# Mutations in an antibody Fv against ribosomal protein eL31

The target was the archaeal large ribosomal subunit protein eL31.

Target sequence: MERVYVIPLRDVKRVPRTIRSPKAIRIVREFMQRHMKSDDIVIDSAVNEKIWERGIQKVPPKIKVKATKEEDGSVLVTLVE

Starting Fv, numbered sequentially along each chain: VH: EVQLQESGPSLVKPSQTLSLTCSVTGDSITSRGWSWIRKFPGNKLEYMGYIFSDGHTGYHPSLKSRISITRDTSKNQYYLQLNSVTTEDTATYYCASILGDVWGAGTTVTVSS VL: DIVLTQSPATLSVTPGDSVSLSCRASQSVSRQLHWYQQKSHESPRLLIKYASKLESGIPSRFSGSGSGTDFTLSINSVETEDFGMYFCQQRYYDHFTFGGGTKLEIK

The two are predicted to dock like this:
């Protein structure tokens, strides 16, 4: 099963700047866990690199990803744009 | 029952390419994601990379310039290729599922002149 | 990279003792922390997933706890088959990493 999501990341502004990129990764993971109903989320390096592209403090306001759920229940999260 | 078996050379010379095969039985290699992990002398484990059911790969950044993980769905096998090896690549190499619930027995590879 | 520091490096015990093994992450990995056992001449075996979920087929004397940066694997009443290496693993980022391991050995 494949789905495309645009995940808003603006809630990272509610935490100190020094932890915003880690918070964004957590937002993506928790979003996928809820929407794909799986605890087994594998976030591809391109997604992580996009979030960290401008350093730990400057997170993009949103990120577009593809979620692919495997037969073993794991979910691959890859960057669309 | 899913079983994984590594195969390949036990000795490789420095600067050569290490090539290993993982044969998967009891499941289709397109049903889930698979990985390569190695254990160095001294019991240090390193996650080398993975291949997902759709063929997407991800690699450890320290290996990214010289690692390749590929598969052959008709043989139900996936492969590790590690270019330009040095003695620091001496390790036991394991194939495993990404979630770590299934492992092969491991194959020891020594890199020596 | 997320560094996982395991302590102690070696733990010598008598069968029947209860023990705890520590894994500390350099930054939060939430609950994406897994524990493996590796006995001599064997491949790793998954024990605990997501900090506290026991893998199917693993004896109930094994348990896990923790979240964020501090994680514990507990073995209640160590049996002789439990001696070997124990590793923690994080899968929070695409750079999955393992701890340096704790050796559980017979006193």
């Amino acid at each position: 099963m494949e789905r495309v999501y645009v995940i808003p990341l603006r809630d990272v502004k509610r935490v100190p700047r020094t932890i915003r990129s880690p918070k964004a990764i957590r937002i993506v993971r928790e979003f996928m866990q809820r929407h794909m109903k799986s605890d087994d989320i594998v976030i591809d390096s391109a997604v992580n690199e996009k979030i960290w592209e401008r350093g730990i403090q400057k997170v993009p306001p949103k990120i577009k990803v593809k979620a692919t759920k495997e037969e073993d229940g794991s979910v691959l999260v890859t960057l669309v744009e | 029952e899913v079983q994984l078996q590594e195969s390949g050379p036990s000795l490789v010379k420095p600067s050569q390419t290490l090539s290993l095969t993982c044969s998967v039985t009891g499941d289709s290699i397109t049903s889930r994601g698979w990985s390569w992990i190695r254990k160095f002398p001294g019991n240090k484990l390193e996650y080398m990379g993975y291949i997902f059911s759709d063929g997407h790969t991800g690699y450890h950044p320290s290996l990214k310039s010289r690692i390749s993980i590929t598969r052959d769905t008709s043989k139900n096998q996936y492969y590790l290729q590690l270019n330009s090896v040095t003695t620091e690549d001496t390790a036991t190499y394991y194939c495993a599922s990404i979630l770590g619930d299934v492992w092969g027995a491991g194959t020891t590879v020594t890199v020596s002149s | 990279d997320i560094v996982l520091t395991q302590s102690p490096a070696t733990l010598s015990v008598t069968p029947g003792d209860s023990v705890s093994l520590s894994c500390r992450a350099s930054q939060s990995v939430s609950r994406q922390l897994h524990w493996y056992q590796q006995k001599s001449h064997e491949s790793p075996r998954l024990l605990i997933k997501y900090a506290s979920k026991l893998e199917s087929g693993i004896p109930s004397r094994f348990s896990g706890s923790g979240s964020g940066t501090d994680f514990t694997l507990s073995i209640n009443s160590v049996e002789t088959e439990d001696f070997g290496m124990y590793f923690c693993q994080q899968r929070y980022y695409d750079h999955f990493t393992f701890g340096g391991g704790t050796k559980l050995e017979i006193k």

All structures and binding effects described here came from computation rather than measurement.

## Heavy-chain Gly33Ala and light-chain Asp94Arg

This pair ranked higher than the starting design and was kept. In CDR-H1, the added methyl group of Ala33 met target Leu76, where glycine had made no steady contact. In CDR-L3, Asp94 had rested against target Ser45, whereas Arg94 reached Trp52 and formed a backbone hydrogen bond with Asn48. Either mutation could have supplied the gain.

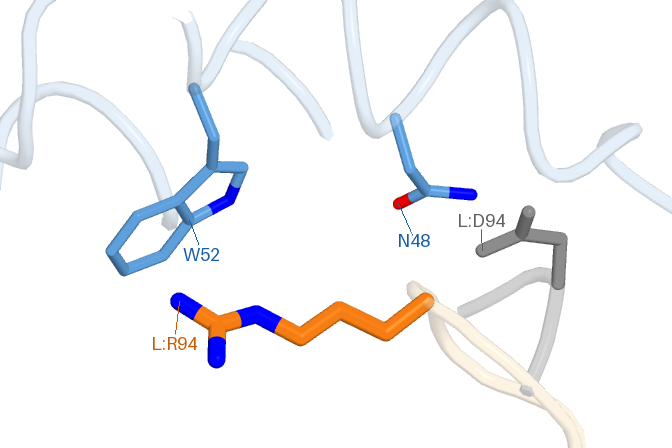
Light-chain Asp94Arg near target Asn48 and Trp52, with the old binder overlaid on the new pose (old side chain gray, new orange, target blue). In every panel, a dashed line is a polar contact in that particular model; the text follows the consensus of the predictions, so the two can differ.

## Light-chain Gln32Glu/Tyr92Gln

These mutations were predicted to be very harmful. Gln32 in CDR-L1 and Tyr92 in CDR-L3 had both contacted Arg29 on a target helix, and the tyrosine had also touched Ile25 and hydrogen-bonded to the Pro22 backbone. The variant could not be placed reliably, leaving the cause unresolved.

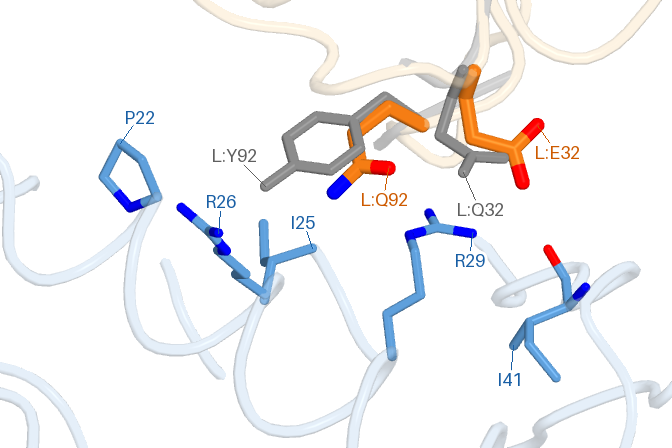
Light-chain Gln32Glu/Tyr92Gln overlaid on the earlier pose, near target Pro22, Ile25 and Arg29.

## Light-chain Ser30Asp

Ser30Asp was predicted to boost binding and was carried forward. This CDR-L1 serine had lacked a steady partner, but aspartate lay against target Arg26 and formed a salt bridge with it. Pairing opposite charges probably explained the benefit.

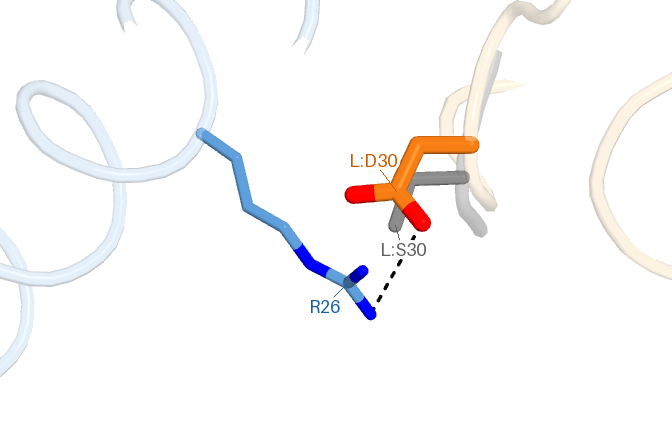
Light-chain Ser30Asp beside target Arg26.

## Light-chain His95Thr

His95Thr was predicted to be harmless but offered no advantage, and was not kept. Neither residue at this CDR-L3 position engaged the target consistently.

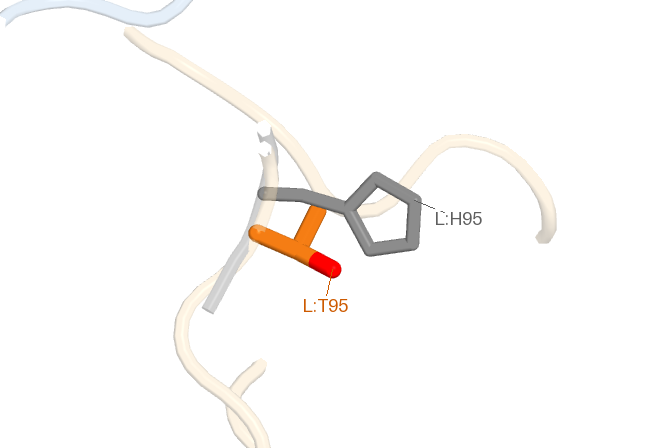
Light-chain His95Thr, with no target residue close enough to draw.

## Heavy-chain Phe52Leu and light-chain Asp30Gln/Arg94Ser

This trial ranked far lower than the best design so far and yielded no dependable complex. Phe52 in CDR-H2 had covered target Val42, Asp44, Leu76 and Thr78, while light-chain Arg94 had by then only grazed the target. Removing both the aromatic ring and the Asp30 charge facing target Arg26 may have been costly, although the effects were not separable.

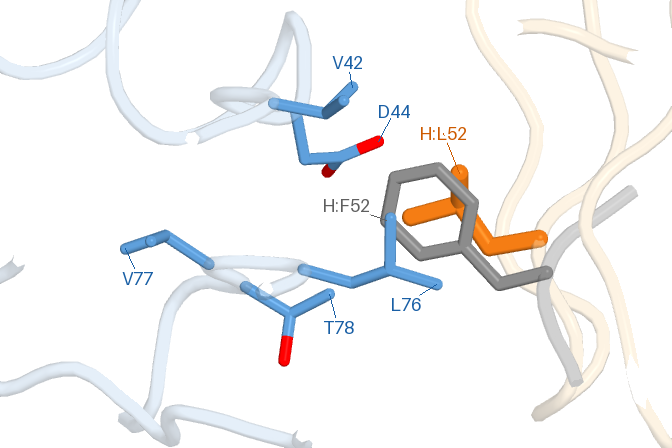
Heavy-chain Phe52Leu near target Val42, Asp44, Leu76 and Thr78.

## Light-chain Asp30Arg

By the model, Asp30Arg made the antibody far less likely to bind. No reliable pose emerged, but replacing the salt-bridge partner of target Arg26 with another positive charge plausibly turned attraction into repulsion.

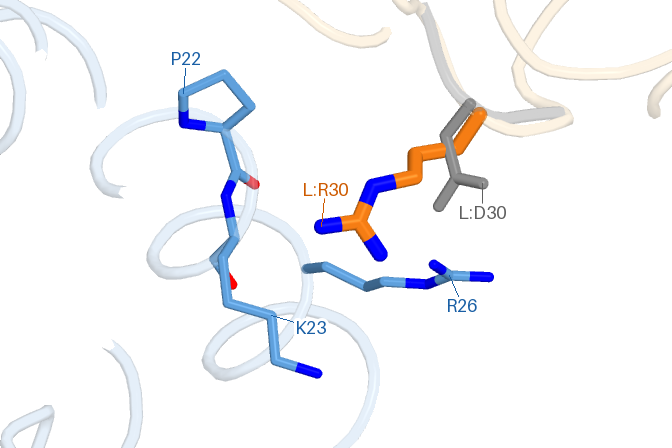
Light-chain Asp30Arg overlaid on the earlier pose, near target Pro22, Lys23 and Arg26.

## Heavy-chain Phe52His and light-chain Tyr50Phe/Tyr92Trp

Together, these mutations ranked lower. His52 gained a hydrogen bond to target Asp44 but lost contact with Val42. In CDR-L2, Phe50 touched target Asp39 and Asp40 but, lacking the hydroxyl, no longer hydrogen-bonded to Asp40. Trp92 spread across target Ile25, Arg26 and Arg29 while giving up the bond to Pro22. No single exchange could be blamed.

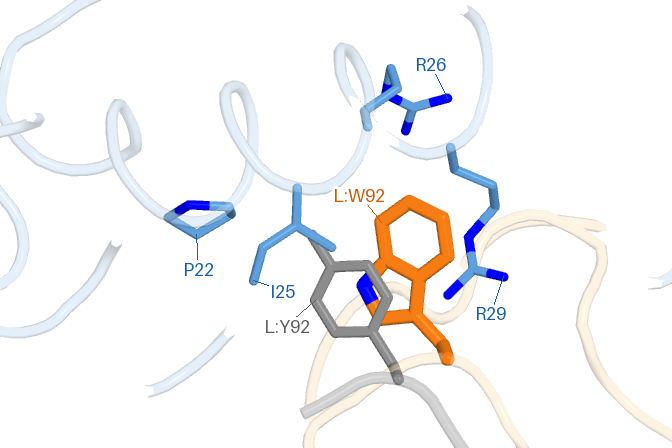
Light-chain Tyr92Trp near target Pro22, Ile25, Arg26 and Arg29.

## Heavy-chain Asp54Ser

Asp54Ser was predicted to be helpful and joined the best design so far. The CDR-H2 aspartate had formed a salt bridge with target Lys66, whereas serine had no steady partner, so the contacts did not explain the gain. Relief of repulsion was one possibility, since Asp54 had lain near target Glu2 in the starting complex.

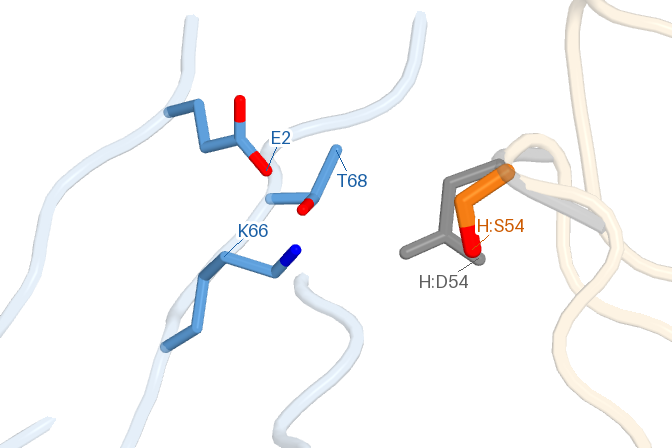
Heavy-chain Asp54Ser near target Glu2, Lys66 and Thr68.

## Heavy-chain Leu99Tyr

Leu99Tyr was predicted to diminish binding sharply. In CDR-H3, tyrosine retained leucine's contact with target Asp40, bonded to its backbone and reached Ser74. Elsewhere, however, heavy-chain Ala33, Tyr50 and Phe52 lost contacts with target Leu76, Ser45 and Asp44, respectively. The larger ring may have shifted the heavy chain's fit.

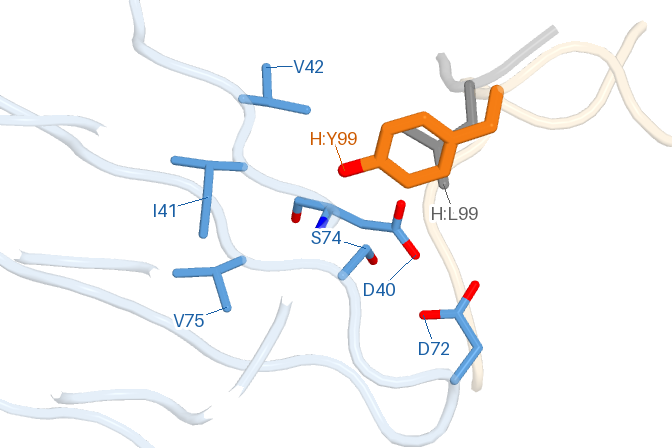
Heavy-chain Leu99Tyr near target Asp40, Val42 and Ser74.

## Heavy-chain Tyr50Asn/Ile98Leu and light-chain Phe96Trp

This combination ranked lower. The short Asn50 in CDR-H2 lost tyrosine's hydrogen bonds to target Asp44 and the Ser45 backbone. In CDR-H3, Leu98 only brushed target Val42, against which isoleucine had packed. Trp96 in CDR-L3 now reached that valine, apparently without making up for the losses.

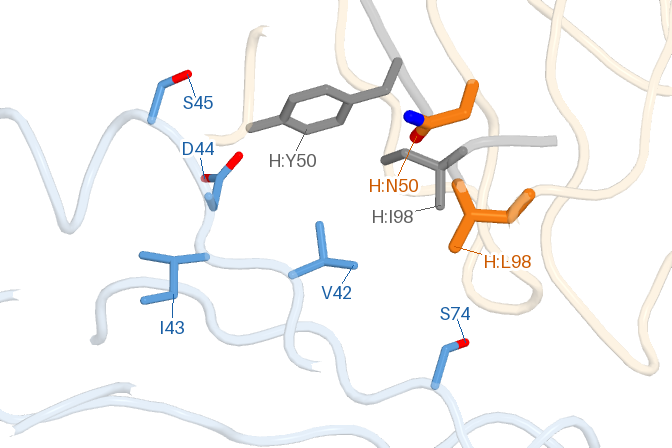
Heavy-chain Tyr50Asn/Ile98Leu near target Val42, Asp44 and Ser45.

## Heavy-chain Ser53Leu

The model judged Ser53Leu much less likely to bind. The CDR-H2 serine had hydrogen-bonded to target Glu70, while leucine lay against that residue and formed a backbone hydrogen bond instead. This modest rearrangement did not account for so large a penalty.

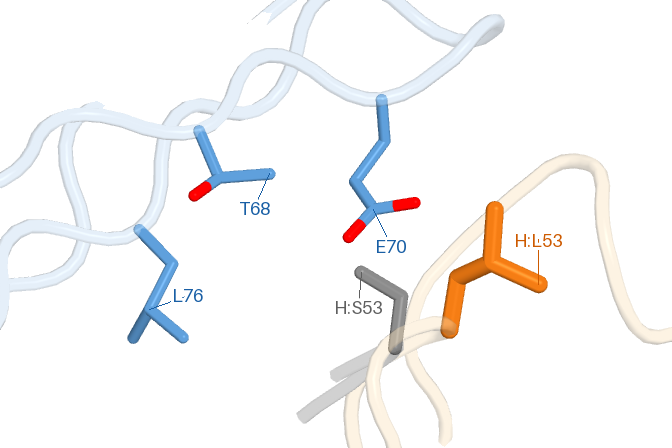
Heavy-chain Ser53Leu near target Thr68, Glu70 and Leu76.

## Heavy-chain Gly58Leu

Gly58Leu was predicted to be harmful. Both residues at this CDR-H2 position merely skimmed target Asp44 and Ser45, but with leucine present, heavy-chain Tyr50 lost its hydrogen bonds to them and Ala33 left target Leu76. The added bulk may have disturbed neighbouring interactions.

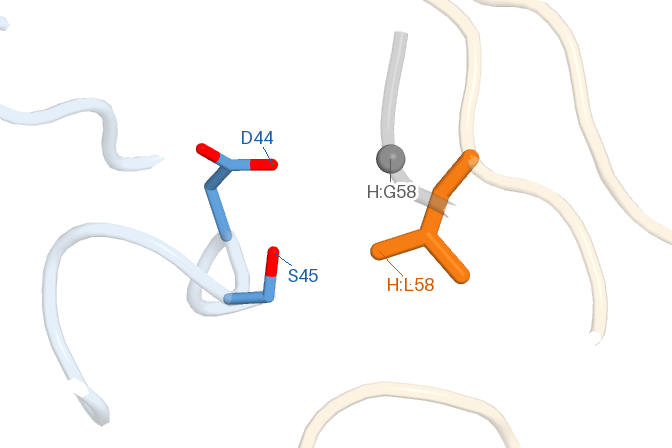
Heavy-chain Gly58Leu beside target Asp44 and Ser45.

## Heavy-chain Thr30Ser/Phe52Leu and light-chain Tyr93Pro

This trial ranked below the best design so far. Position 30 in CDR-H1 remained marginal, while Leu52 kept only target Leu76 among phenylalanine's partners. In CDR-L3, Pro93 gained target Ile43 but lost tyrosine's packing and hydrogen bond with Trp52. Losing either aromatic ring could have contributed.

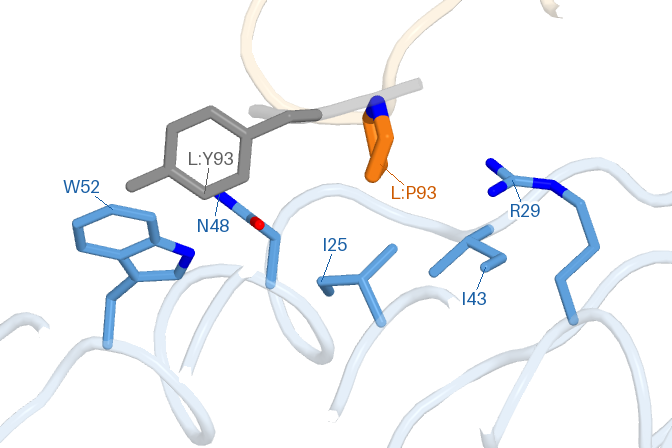
Light-chain Tyr93Pro near target Ile25, Ile43, Asn48 and Trp52.

## Light-chain Lys53Thr/Tyr92Val/Arg94Thr

These mutations were predicted to boost binding, and all were retained. Where Arg94 had only grazed target Asn48, Thr94 formed a backbone-to-backbone hydrogen bond with strand residue Ile43, lay against Asp44 and bonded to the Ser45 backbone. Val92 preserved the backbone bond with target Arg29 without tyrosine's other contacts, and Thr53 in CDR-L2 had no steady partner. Closer seating of CDR-L3 was a plausible explanation, though no mutation was isolated.

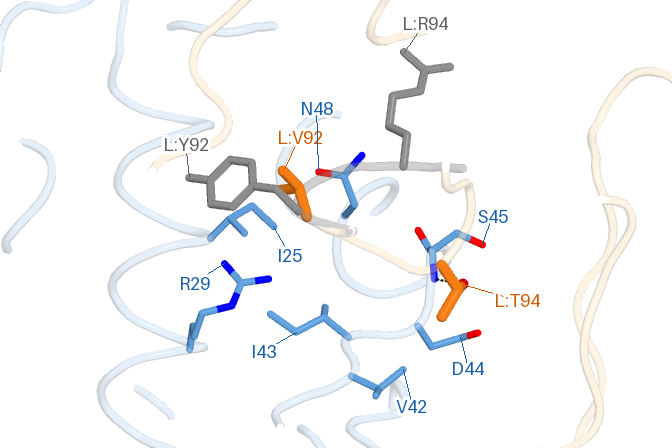
Light-chain Tyr92Val/Arg94Thr near target Arg29, Ile43, Asp44 and Ser45.

## Heavy-chain Ser31Asn

Ser31Asn ranked lower. In CDR-H1, asparagine kept the backbone hydrogen bond to target Glu71 and added one to Asp72, which also gained a salt bridge from heavy-chain Arg32. These seemingly favorable contacts left the decline unexplained.

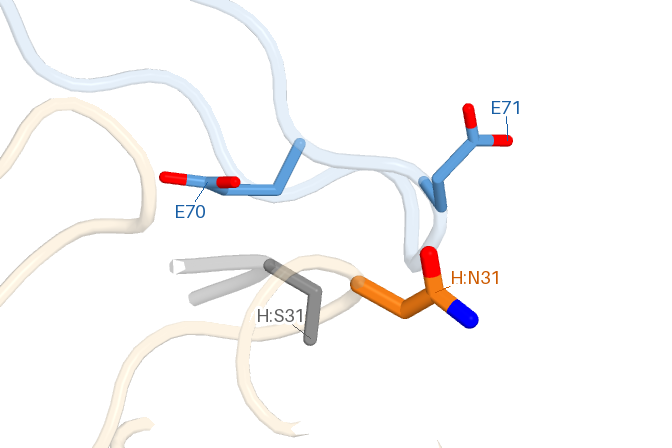
Heavy-chain Ser31Asn beside target Glu70 and Glu71.

## Heavy-chain Ser53Phe

Predicted binding was essentially unchanged by Ser53Phe, so serine stayed. The ring exchanged the hydrogen bond to target Glu70 for packing against Thr68 and Glu70, perhaps an even trade. Neither bulk nor loss of the hydroxyl alone could therefore explain the earlier leucine result.

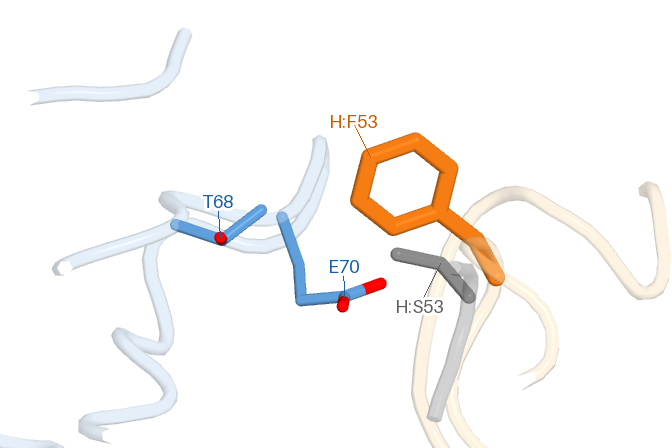
Heavy-chain Ser53Phe beside target Thr68 and Glu70.

## Light-chain Thr94His

Thr94His was predicted to diminish binding. Histidine touched target Ser45 but lost threonine's hydrogen bonds, and neighbouring light-chain Tyr93 parted from target Ile43. This suggested that the compact threonine let the loop approach the target backbone closely.

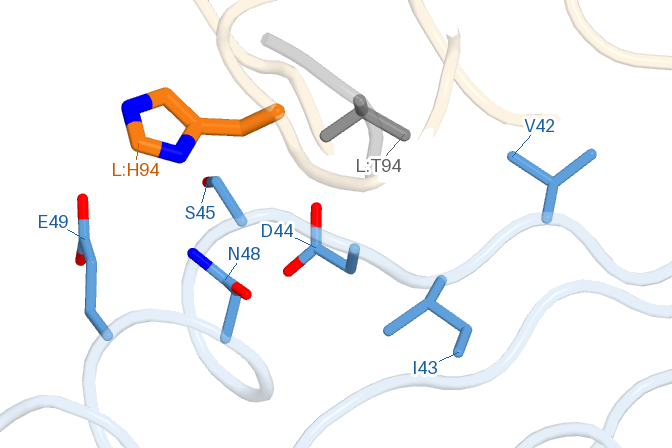
Light-chain Thr94His near target Ile43, Asp44 and Ser45.

## The final design and the target's preferences

The best design combined heavy-chain Gly33Ala/Asp54Ser with light-chain Ser30Asp/Lys53Thr/Tyr92Val/Asp94Thr. It ranked far higher than the start, with a confidently predicted interface.

Final Fv: VH: EVQLQESGPSLVKPSQTLSLTCSVTGDSITSRAWSWIRKFPGNKLEYMGYIFSSGHTGYHPSLKSRISITRDTSKNQYYLQLNSVTTEDTATYYCASILGDVWGAGTTVTVSS VL: DIVLTQSPATLSVTPGDSVSLSCRASQSVDRQLHWYQQKSHESPRLLIKYASTLESGIPSRFSGSGSGTDFTLSINSVETEDFGMYFCQQRVYTHFTFGGGTKLEIK

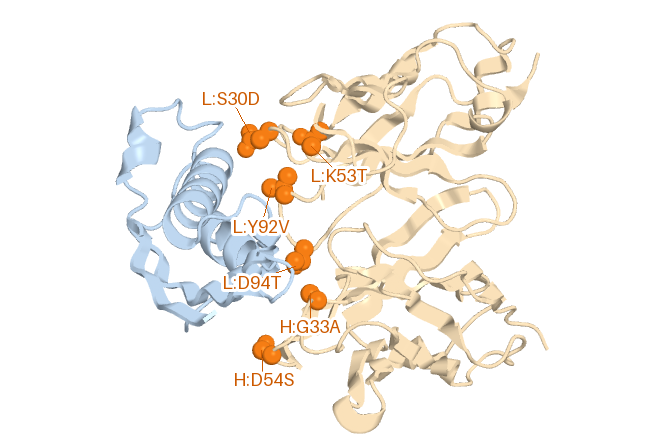
The final complex, with the target pale blue, the binder pale orange and side chains that differ from the start as orange spheres.

On the heavy chain, the predictions favored nonpolar cover for target Val42, Leu76 and Thr78, provided by a small Ala33, an aromatic Phe52 and a branched Ile98. Around this patch, Tyr50 and His56 hydrogen-bonded to target Asp44, and Ser53 to Glu70, while neutral serine was preferred to aspartate at position 54.

On the light chain, they favored an acidic residue at position 30 facing target Arg26 and a compact threonine at 94 beside target Ile43 to Ser45. Tyr50 supplied a hydrogen bond to target Asp40, and valine at 92 sufficed for the backbone bond with Arg29. Support for heavy-chain positions 33, 50, 52 and 98 and light-chain positions 50 and 92 came only from combined mutations.

The predictions argued against a positive charge at light-chain 30, histidine at light-chain 94, added bulk at heavy-chain 58 and 99, leucine at heavy-chain 53 and asparagine at heavy-chain 31. Extra local contacts did not ensure better predicted binding, particularly when they came at the expense of those around target Asp44, Ser45 and Leu76.